The target is limonene-1,2-epoxide hydrolase from an actinomycete (Actinomycetota).

Target sequence, numbered from its first residue shown: MSSAPSPAATVDAFIAAICADDLERALTMVSDDVVYDNVPVGAVEGPDGIRQVLGGFLAPATGIDWVVHRQVAEGGTVMNERTDRFEMGGTWHELPVMGVFEVADGRITLWRDYFDMAPLQALLGGG
Starting nanobody, numbered the same way: EVQLVESGGGLVQAGGSLRLSCVASGIILNEYVLAWYRQPPGNERDWVATIWGEVTIYADSVKGRFTVSRDNAKNTLYLQMNSLEPEDTATYYCWDAGNDIWGQGTLVTVSS

Structure prediction before any mutation:
């Protein structure tokens, strides 16, 4: 009989779906009460919260390439170090991120990203 | 009922400036992702700028000329457009990504 994927495999598939610009497939891998926490900005809840924030932010992107450099898993907790690359207006932007995921029953219940807001604000908002 | 209403469009000479407003009702602008798009005559909507918290990002074609900002007390999103060019002629729309709601648009015409 099929079993739920490991927590690590769940996170791998989730990131792959986002990189394929298939947010709706990614959202099948989260729980109804998922917490999506961008630590420098704030947290939202539920698949609709992810759609609002991530979907809204990435809407103009013409390329999404999140590169996972390291990943460890222990029980239902998955942590990764990655560079979130995205192309907007012909320019690739890069954001180094440390992510923490909690996974239960093949679904992500927490997605928390730590990143430095100051370089992001200078890069994206500096004019 | 959630509504977004753009205003501030009009006819302007190349090199001029305009400030567009987008007033939200039925929601409170907060930490939501909000954006400006524009639709040139006969073309698809093109992304112009996004604001998320204190983060702003711009399409290359408008960077350095346009500034997006938000006044939470007035529940209003702004687009300051400077050094306008005829290629900026379009209907400008604000978009609330959270509710997937668009305004009706405001026409900006830049004459040479």
């Amino acid at each position: 009989m099929s079993s739920a994927p490991s927590p690590a495999a769940t996170v791998d598939a989730f990131i792959a779906a986002i990189c394929a610009d298939d947010l709706e497939r990614a959202l099948t891998m989260v729980s109804d009460d998922v917490v999506y926490d961008n630590v420098p900005v704030g947290a939202v809840e539920g698949p609709d919260g992810i759609r609002q924030v991530l979907g809204g932010f990435l809407a103009p992107a013409t390329g999404i390439d999140w590169v996972v450099h390291r990943q460890v898993a222990e029980g239902g907790t998955v942590m990764n170090e990655r560079t979130d690359r995205f192309e907007m207006g012909g320019t690739w932007h890069e954001l180094p991120v440390m992510g923490v995921f909690e996974v239960a029953d093949g679904r992500i219940t927490l997605w928390r990203d730590y990143f430095d807001m100051a370089p992001l604000q200078a890069l994206l908002g500096g004019g | 009922e959630v509504q977004l209403v753009e205003s501030g469009g009009g006819l302007v000479q190349a090199g001029g400036s305009l400030r567009l407003s987008c007033v939200a009702s039925g929601i409170i602008l907060n930490e939501y992702v909000l954006a400006w798009y524009r639709q040139p005559p006969g073309n698809e909507r093109d992304w112009v700028a996004t604001i998320w918290g204190e983060v702003t990002i711009y399409a290359d074609s408008v960077k350095g000329r346009f500034t997006v900002s938000r006044d939470n007390a007035k529940n209003t999103l702004y687009l300051q457009m400077n050094s306008l060019e005829p290629e900026d002629t379009a209907t400008y729309y604000c978009w609330d990504a959270g509710n997937d709601i668009w305004g009706q648009g405001t026409l900006v015409t830049v004459s040479s």

Both the structures and the changes in binding described here were computed, the latter from how favorably a structure-prediction model rated each variant's interface; nothing was measured.

## Mutant 1: V55S and I57Y

Now, when it comes to V55S with I57Y, binding to the target was predicted to get much worse, and the starting design remained the running best. Both positions are in CDR2 of the binder. Val55 had nestled against the target's Met117 and Leu120, and Ile57 against its His93 and Leu124. The model could not place the mutant with confidence, so its new contacts are unknown. Small, polar serine probably suits this greasy patch less well than valine, but the pair was tested together and the blame cannot be divided.

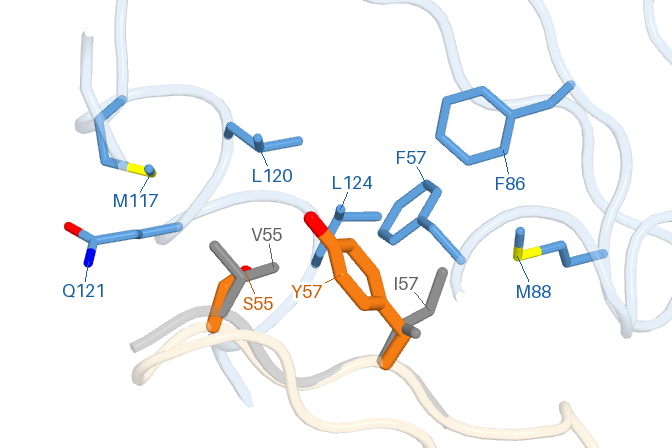
V55S and I57Y laid onto the earlier design's pose, with old side chains in gray, new ones in orange and target residues, including Phe57, Met117, Leu120 and Leu124, in blue. The close-ups each come from a single predicted structure, whose polar contacts are dashed; the description keeps to bonds found in a majority of the models.

## Mutant 2: I28K

Introducing I28K was predicted to leave binding to the target about the same, and the mutation was not carried forward. Residue 28 lies in CDR1, and neither the isoleucine nor the lysine made a steady contact with the target. The binder's Tyr32 did come to rest on the target's Val53, with no visible benefit. The likely reason for the small effect is simply that this side chain sits away from the interface.

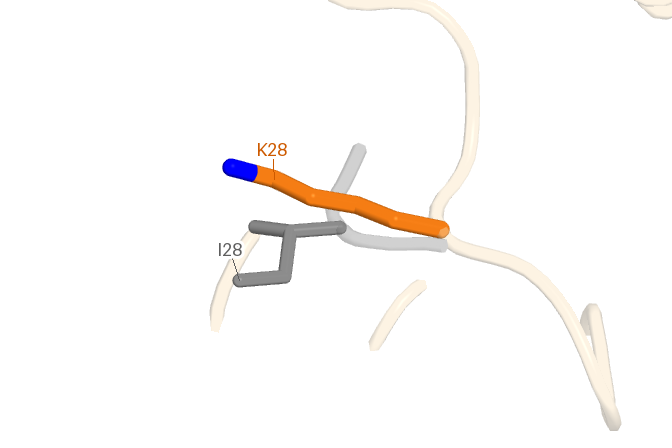
I28K in CDR1, with no target residue close enough to be drawn.

## Mutant 3: E54N and I57R

Adding E54N and I57R to the binder should, according to the model, make binding much weaker, so the starting design was kept. Glu54 in CDR2 had only grazed the target's Gln121, whereas Ile57 was in firm contact with His93 and Leu124. The mutant's pose was again uncertain. Arginine puts a positive charge where a hydrophobic side chain had met Leu124, which may be costly, though E54N could have contributed too.

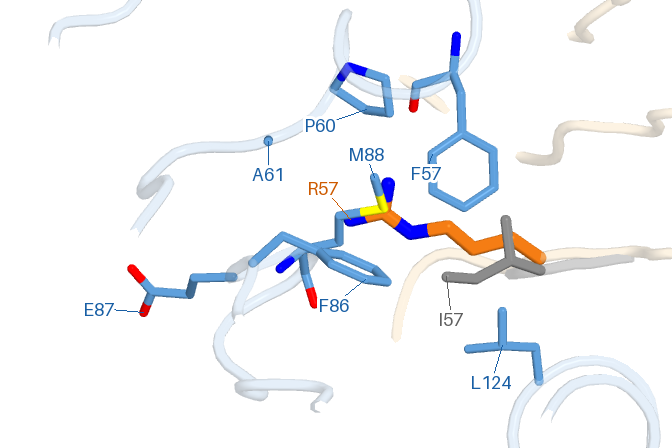
E54N came with the I57R change shown here, laid onto the earlier design's pose near the target's Phe57, Met88 and Leu124.

## Mutant 4: Y58R and G98D

Binding of this binder to the target, given Y58R and G98D, was predicted to drop, and neither mutation was kept. Tyr58 in CDR2 had made only slight contact with the target's Leu124. Gly98 in CDR3 had used its backbone to hydrogen-bond to Gln52. Neither new residue was placed confidently. Both mutations introduce charge, and aspartate also adds bulk where glycine had none; either could plausibly hurt, but the test does not separate them.

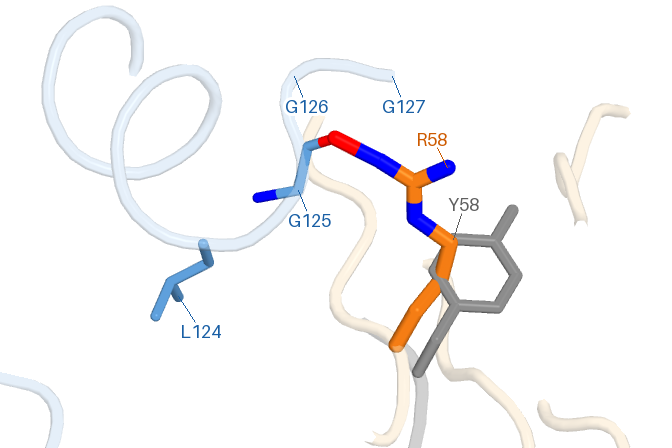
Y58R near the target's Leu124, Gly125 and Gly126.

## Mutant 5: T56R

What T56R did to predicted binding was leave it about as it was, so the starting design stayed in place. Thr56, in CDR2, had brushed against the target's Leu124. Arg56 lay more fully against that leucine, and the binder's Tyr32 and Tyr58 gained contacts with Val53 and Leu124. The added contacts brought no clear gain. One possible reason is that arginine's charge offsets what its longer chain adds beside a hydrophobic residue.

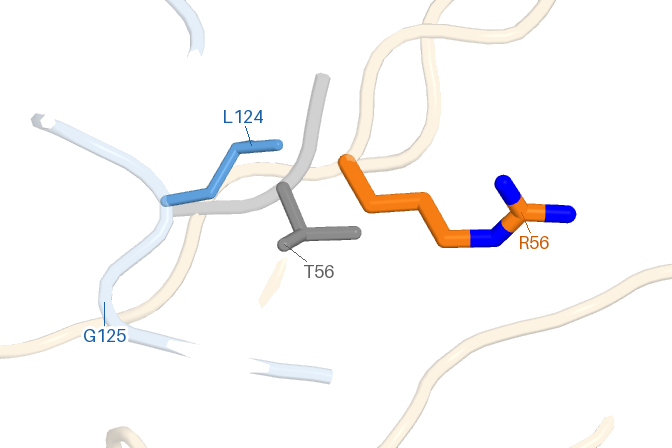
T56R beside the target's Leu124 and Gly125.

## Mutant 6: W52V

On the matter of W52V, predicted binding suffered, and the tryptophan was retained. Trp52 is a CDR2 residue whose broad side chain had covered the target's Asn38, Val41, Val53 and Phe57, linking a strand to a helix. The valine mutant had no reliable pose. Valine is hydrophobic too, so the likelier problem is size: it is too small to cover the same ground.

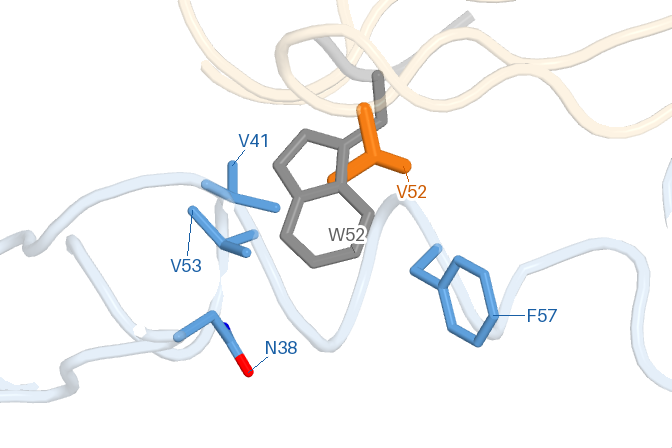
W52V facing the target's Asn38, Val41, Val53 and Phe57.

## Mutant 7: Y32F

Now, when it comes to Y32F, binding to the target was predicted to stay roughly where it was, and the mutation was not adopted. Tyr32 in CDR1 had touched the target's Gln52 only lightly. Phe32, which lacks the hydroxyl group but keeps the aromatic ring, settled against Val41, Gly42, Val44 and Val53. That looks like a richer set of contacts, yet the prediction hardly moved, and the contacts do not explain why.

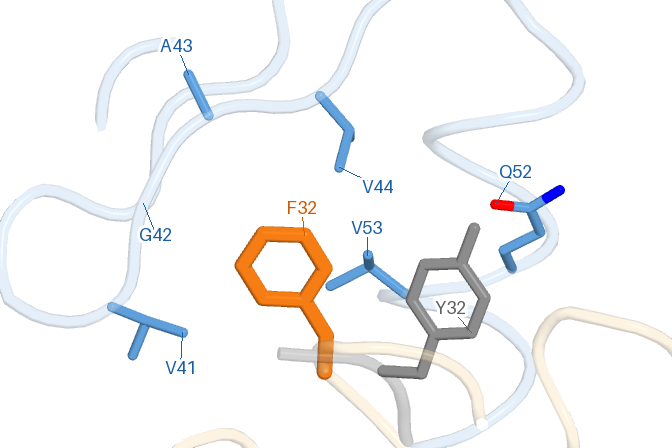
Y32F near the target's Val41, Val44, Gln52 and Val53.

## Mutant 8: Y58L

Introducing Y58L was predicted to raise binding to the target, and this mutant became the running best. Tyr58 had made slight contact with the target's Leu124; Leu58 made similarly slight contact with Leu124 and Gly125. Elsewhere, the binder's Tyr32 moved onto Val53. Leucine is hydrophobic and so suits Leu124, which may account for part of the gain, although the contacts changed little.

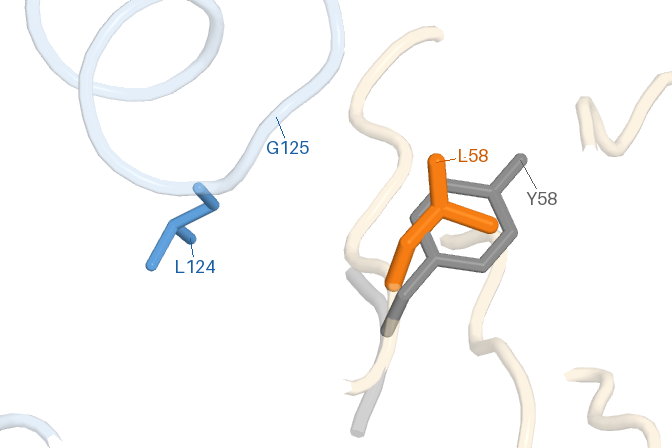
Y58L beside the target's Leu124 and Gly125.

## Mutant 9: G53K

Adding G53K to the Y58L design should, by prediction, make binding much tighter, and this mutant became the new running best. Gly53, in CDR2, had scarcely reached the target's Val41. Lys53 lay along it, probably because its long hydrocarbon chain offers a surface that glycine lacks. Other contacts moved as well. The backbone of the binder's Val33 formed a hydrogen bond to Gln52, and Thr50 met the target's Phe57, while Tyr32 left Val44 and Val53 and Trp52 left Asn38.

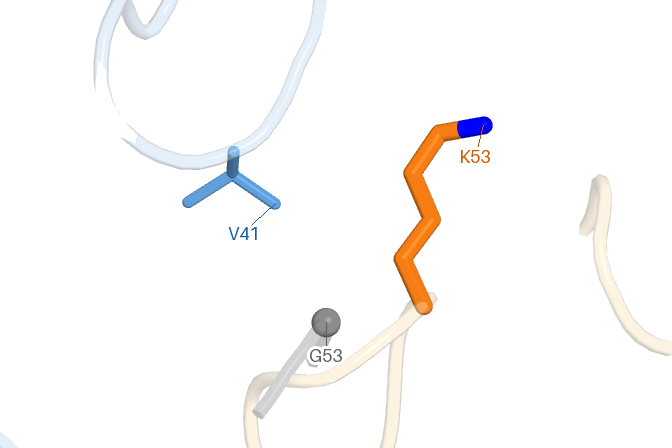
G53K reaching toward the target's Val41.

## Mutant 10: V33P

Binding of this binder to the target, given V33P, was predicted to drop sharply, and the running best was unchanged. Val33 in CDR1 had bonded to Gln52 through its backbone and lain against Gln52, Val53, Gly56 and Phe57. Pro33 kept the last three contacts but lost both interactions with Gln52. The side chain of Tyr32 formed its own hydrogen bond to Gln52, evidently without making up the loss. Proline's closed ring restricts the backbone, which may be why valine's bond was not preserved.

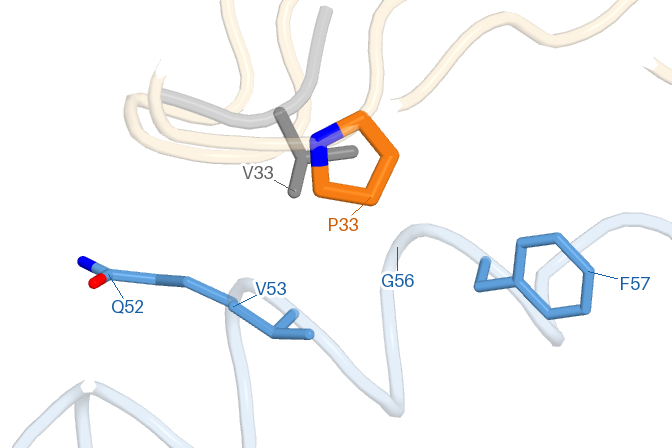
V33P against the target's Gln52, Val53, Gly56 and Phe57.

## Mutant 11: E54S

What E54S did to predicted binding was weaken it greatly, so Glu54 stayed. In the running best this CDR2 residue had made light contact with the target's Pro40, Val41, Met117 and Gln121. Ser54 kept only faint contact with Met117 and Gln121, and the binder's Trp95 came away from Gly56. Serine is shorter and uncharged, but contacts this light do not fully explain so large a fall.

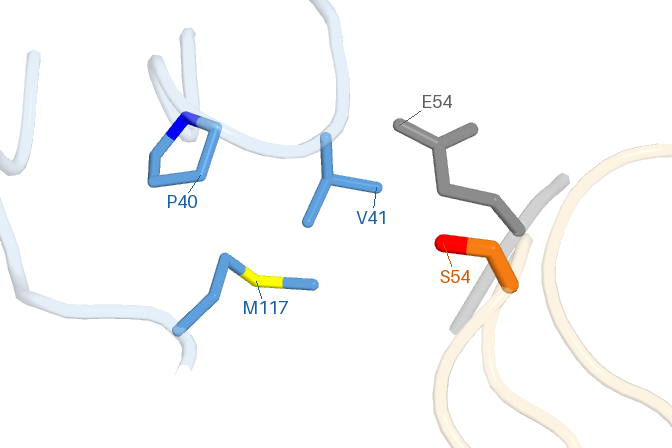
E54S near the target's Pro40, Val41 and Met117.

## Mutant 12: Y32G and I57V

On the matter of Y32G with I57V, predicted binding suffered badly, and neither mutation was carried forward. Tyr32 had rested on the target's Gln52; Gly32 made no steady contact. Ile57 had touched the target's Phe57, Met88 and Leu124, and Val57 kept only Phe57. Val33's backbone bond to Gln52 was lost as well. Both replacements are smaller, so lost surface is a reasonable explanation, but the share due to each is unknown.

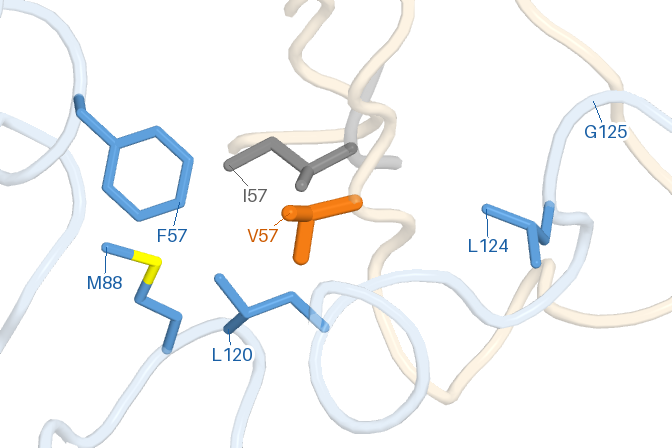
I57V, tested alongside Y32G, near the target's Phe57, Met88 and Leu124.

## Mutant 13: W52Y

Now, when it comes to W52Y, binding to the target was predicted to get worse, and Trp52 was kept. In the running best, the tryptophan had covered the target's Val41, Gly42, Val44, Val53 and Phe57. Tyr52 held on to Val41, Val53 and Phe57 but lost Gly42 and Val44. Tyrosine is aromatic too, which suggests that an aromatic ring alone is not enough and that tryptophan's larger surface matters.

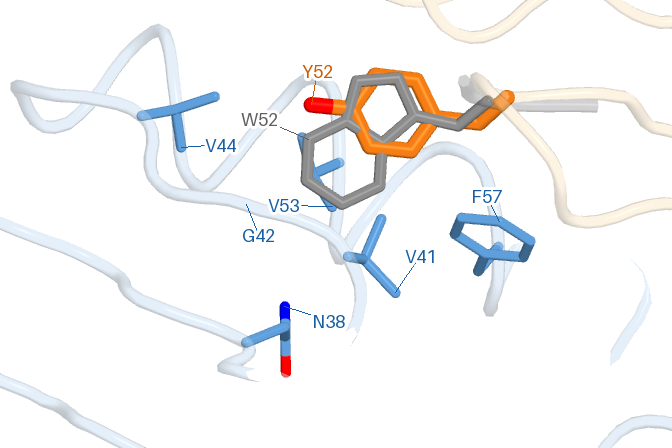
W52Y facing the target's Val41, Gly42, Val44, Val53 and Phe57.

## Mutant 14: W52L and T56S

Introducing W52L and T56S together was predicted to lower binding to the target by a large margin, and the running best stood. Leu52 kept only Val41 of the tryptophan's five contacts. Thr56 had hydrogen-bonded to Gln121 through its backbone, while Ser56 merely grazed Leu124. The whole pose shifted, and Val33 lost its hold on Gln52. The loss of tryptophan's bulk is a likely contributor, but this mutant alone cannot say how much T56S added.

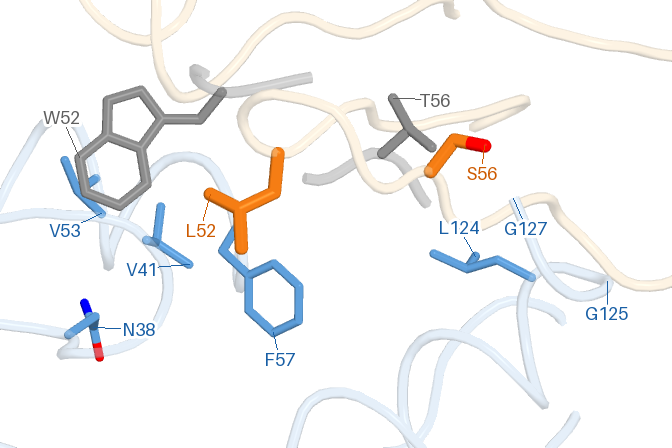
W52L and T56S, with the target's Val41, Val53, Phe57 and Leu124 among the residues drawn.

## Mutant 15: L58V

Adding L58V to the binder should, the model indicated, make binding much weaker, and Leu58 was retained. In the running best, Leu58 had paired backbone to backbone with the target's Leu124 and lain against Gly125 and Gly126. Val58 had only a faint contact with Leu124. Val33 also lost its interactions with Gln52, while Tyr32 turned toward Val41, Ala43 and Val44. Valine's shorter side chain probably covers this edge less well.

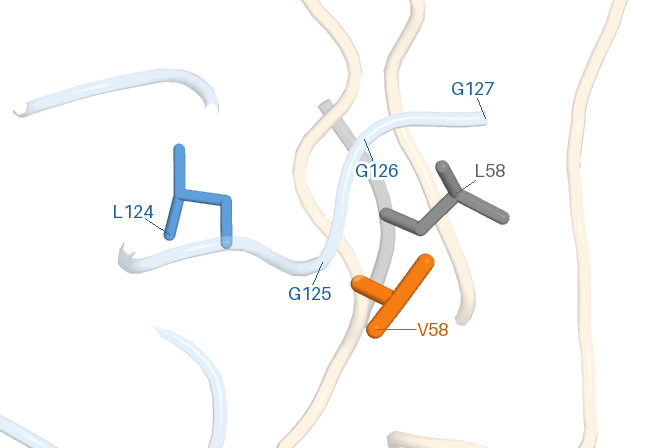
L58V beside the target's Leu124, Gly125 and Gly126.

## Mutant 16: V33T

Binding of this binder to the target, given V33T, was predicted to fall steeply, and Val33 was kept. Threonine is close to valine in size but carries a hydroxyl group. Its side chain formed a hydrogen bond to the backbone of Gln52, replacing the one made by valine's backbone, and it kept contact with Gly56 but not with Val53 or Phe57. A polar group probably fits poorly against those hydrophobic neighbors.

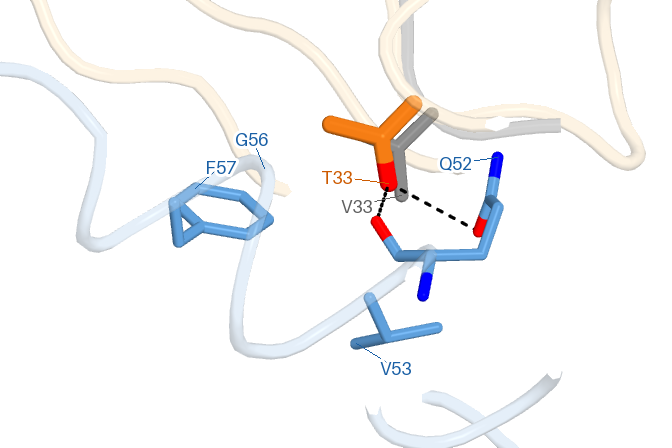
V33T against the target's Gln52, Val53, Gly56 and Phe57.

## Mutant 17: V33S

What V33S did to predicted binding was weaken it severely, and the running best did not change. Ser33 kept only Gly56 from valine's set of contacts and lost the backbone bond to Gln52. The pose shifted, with Thr50 leaving the target's Phe57 and Val55 leaving Val41. Serine is both smaller and more polar than valine, so either property could be at fault.

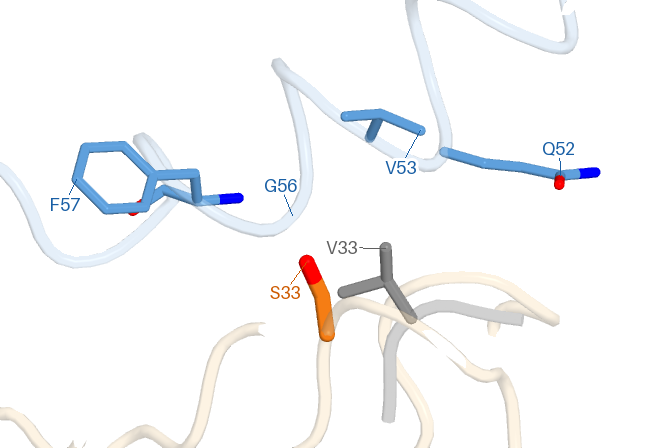
V33S against the target's Gln52, Val53, Gly56 and Phe57.

## Mutant 18: W52L

On the matter of W52L, this time alone, predicted binding again suffered greatly, and Trp52 remained. Leu52 touched only the target's Phe57. Lys53 formed a side-chain hydrogen bond to the backbone of Val41, but Val33 lost its contacts with Gln52. The mutation is thus harmful without T56S. Leucine is hydrophobic, so its smaller size is again the likelier cause.

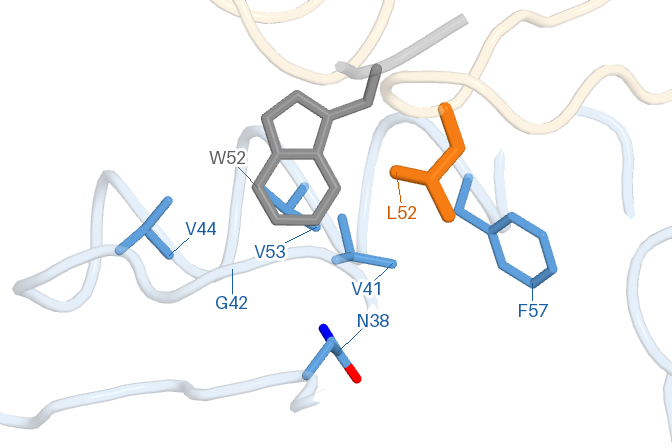
W52L facing the target's Val41, Val44, Val53 and Phe57.

## Mutant 19: L34I and L58Y

Now, when it comes to L34I with L58Y, binding to the target was predicted to get better, and the pair was carried forward. Residue 34, in CDR1, made no steady contact with the target before or after. Tyr58, restoring the original residue, kept leucine's backbone pairing with Leu124 and its contacts with Gly125 and Gly126. The listed contacts therefore do not explain the gain, nor can it be assigned to either mutation.

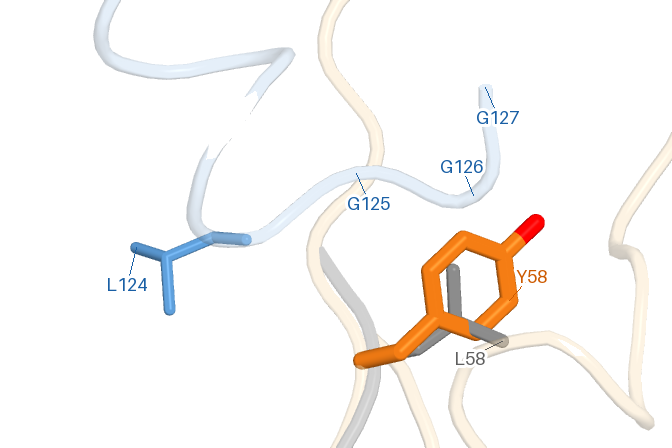
L58Y, tested alongside L34I, near the target's Leu124, Gly125 and Gly126.

## The overall best

The last mutant was the overall best, predicted to bind far better than the start. It differs from the starting design by G53K and L34I, since position 58 returned to tyrosine.

Final sequence: EVQLVESGGGLVQAGGSLRLSCVASGIILNEYVIAWYRQPPGNERDWVATIWKEVTIYADSVKGRFTVSRDNAKNTLYLQMNSLEPEDTATYYCWDAGNDIWGQGTLVTVSS

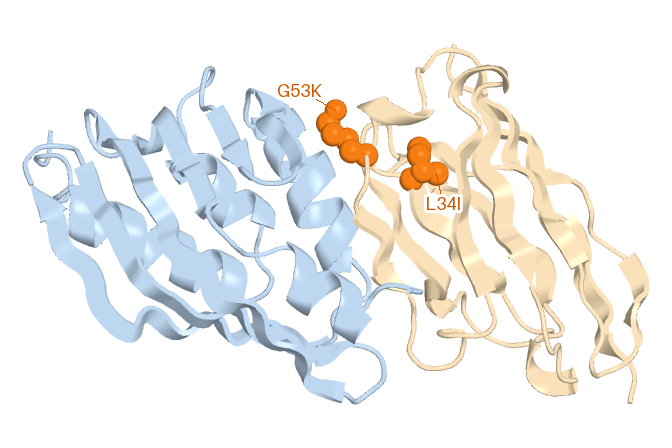
The whole final complex, with the target in pale blue, the binder in pale orange and the side chains that differ from the start as orange spheres.

## What this target wants from a binder

The predictions favor a broad, mostly hydrophobic surface centered on CDR2. Position 52 needs tryptophan: valine, leucine and tyrosine all fell short against the target's Val41, Val53 and Phe57. Position 33 favors valine, whose backbone bonds to Gln52 while its side chain meets Val53, Gly56 and Phe57; proline, threonine and serine were all much worse.

Position 53 favors lysine over glycine, with its long chain along Val41. Position 57 seems to want isoleucine, though tyrosine, arginine and valine were each tested only with a second mutation. Valine at 55 is likewise only tentatively supported. Position 54 favors glutamate over serine, for reasons the contacts leave unclear.

Position 58 depends on its surroundings. Leucine improved on tyrosine in the starting design, yet tyrosine returned with L34I in a better one; valine was much worse. Positions 28 and 56 tolerated a positive charge, and position 32 accepted phenylalanine, all without gain. What the predictions advise against is shrinking Trp52, altering Val33, or trimming residue 58 to valine.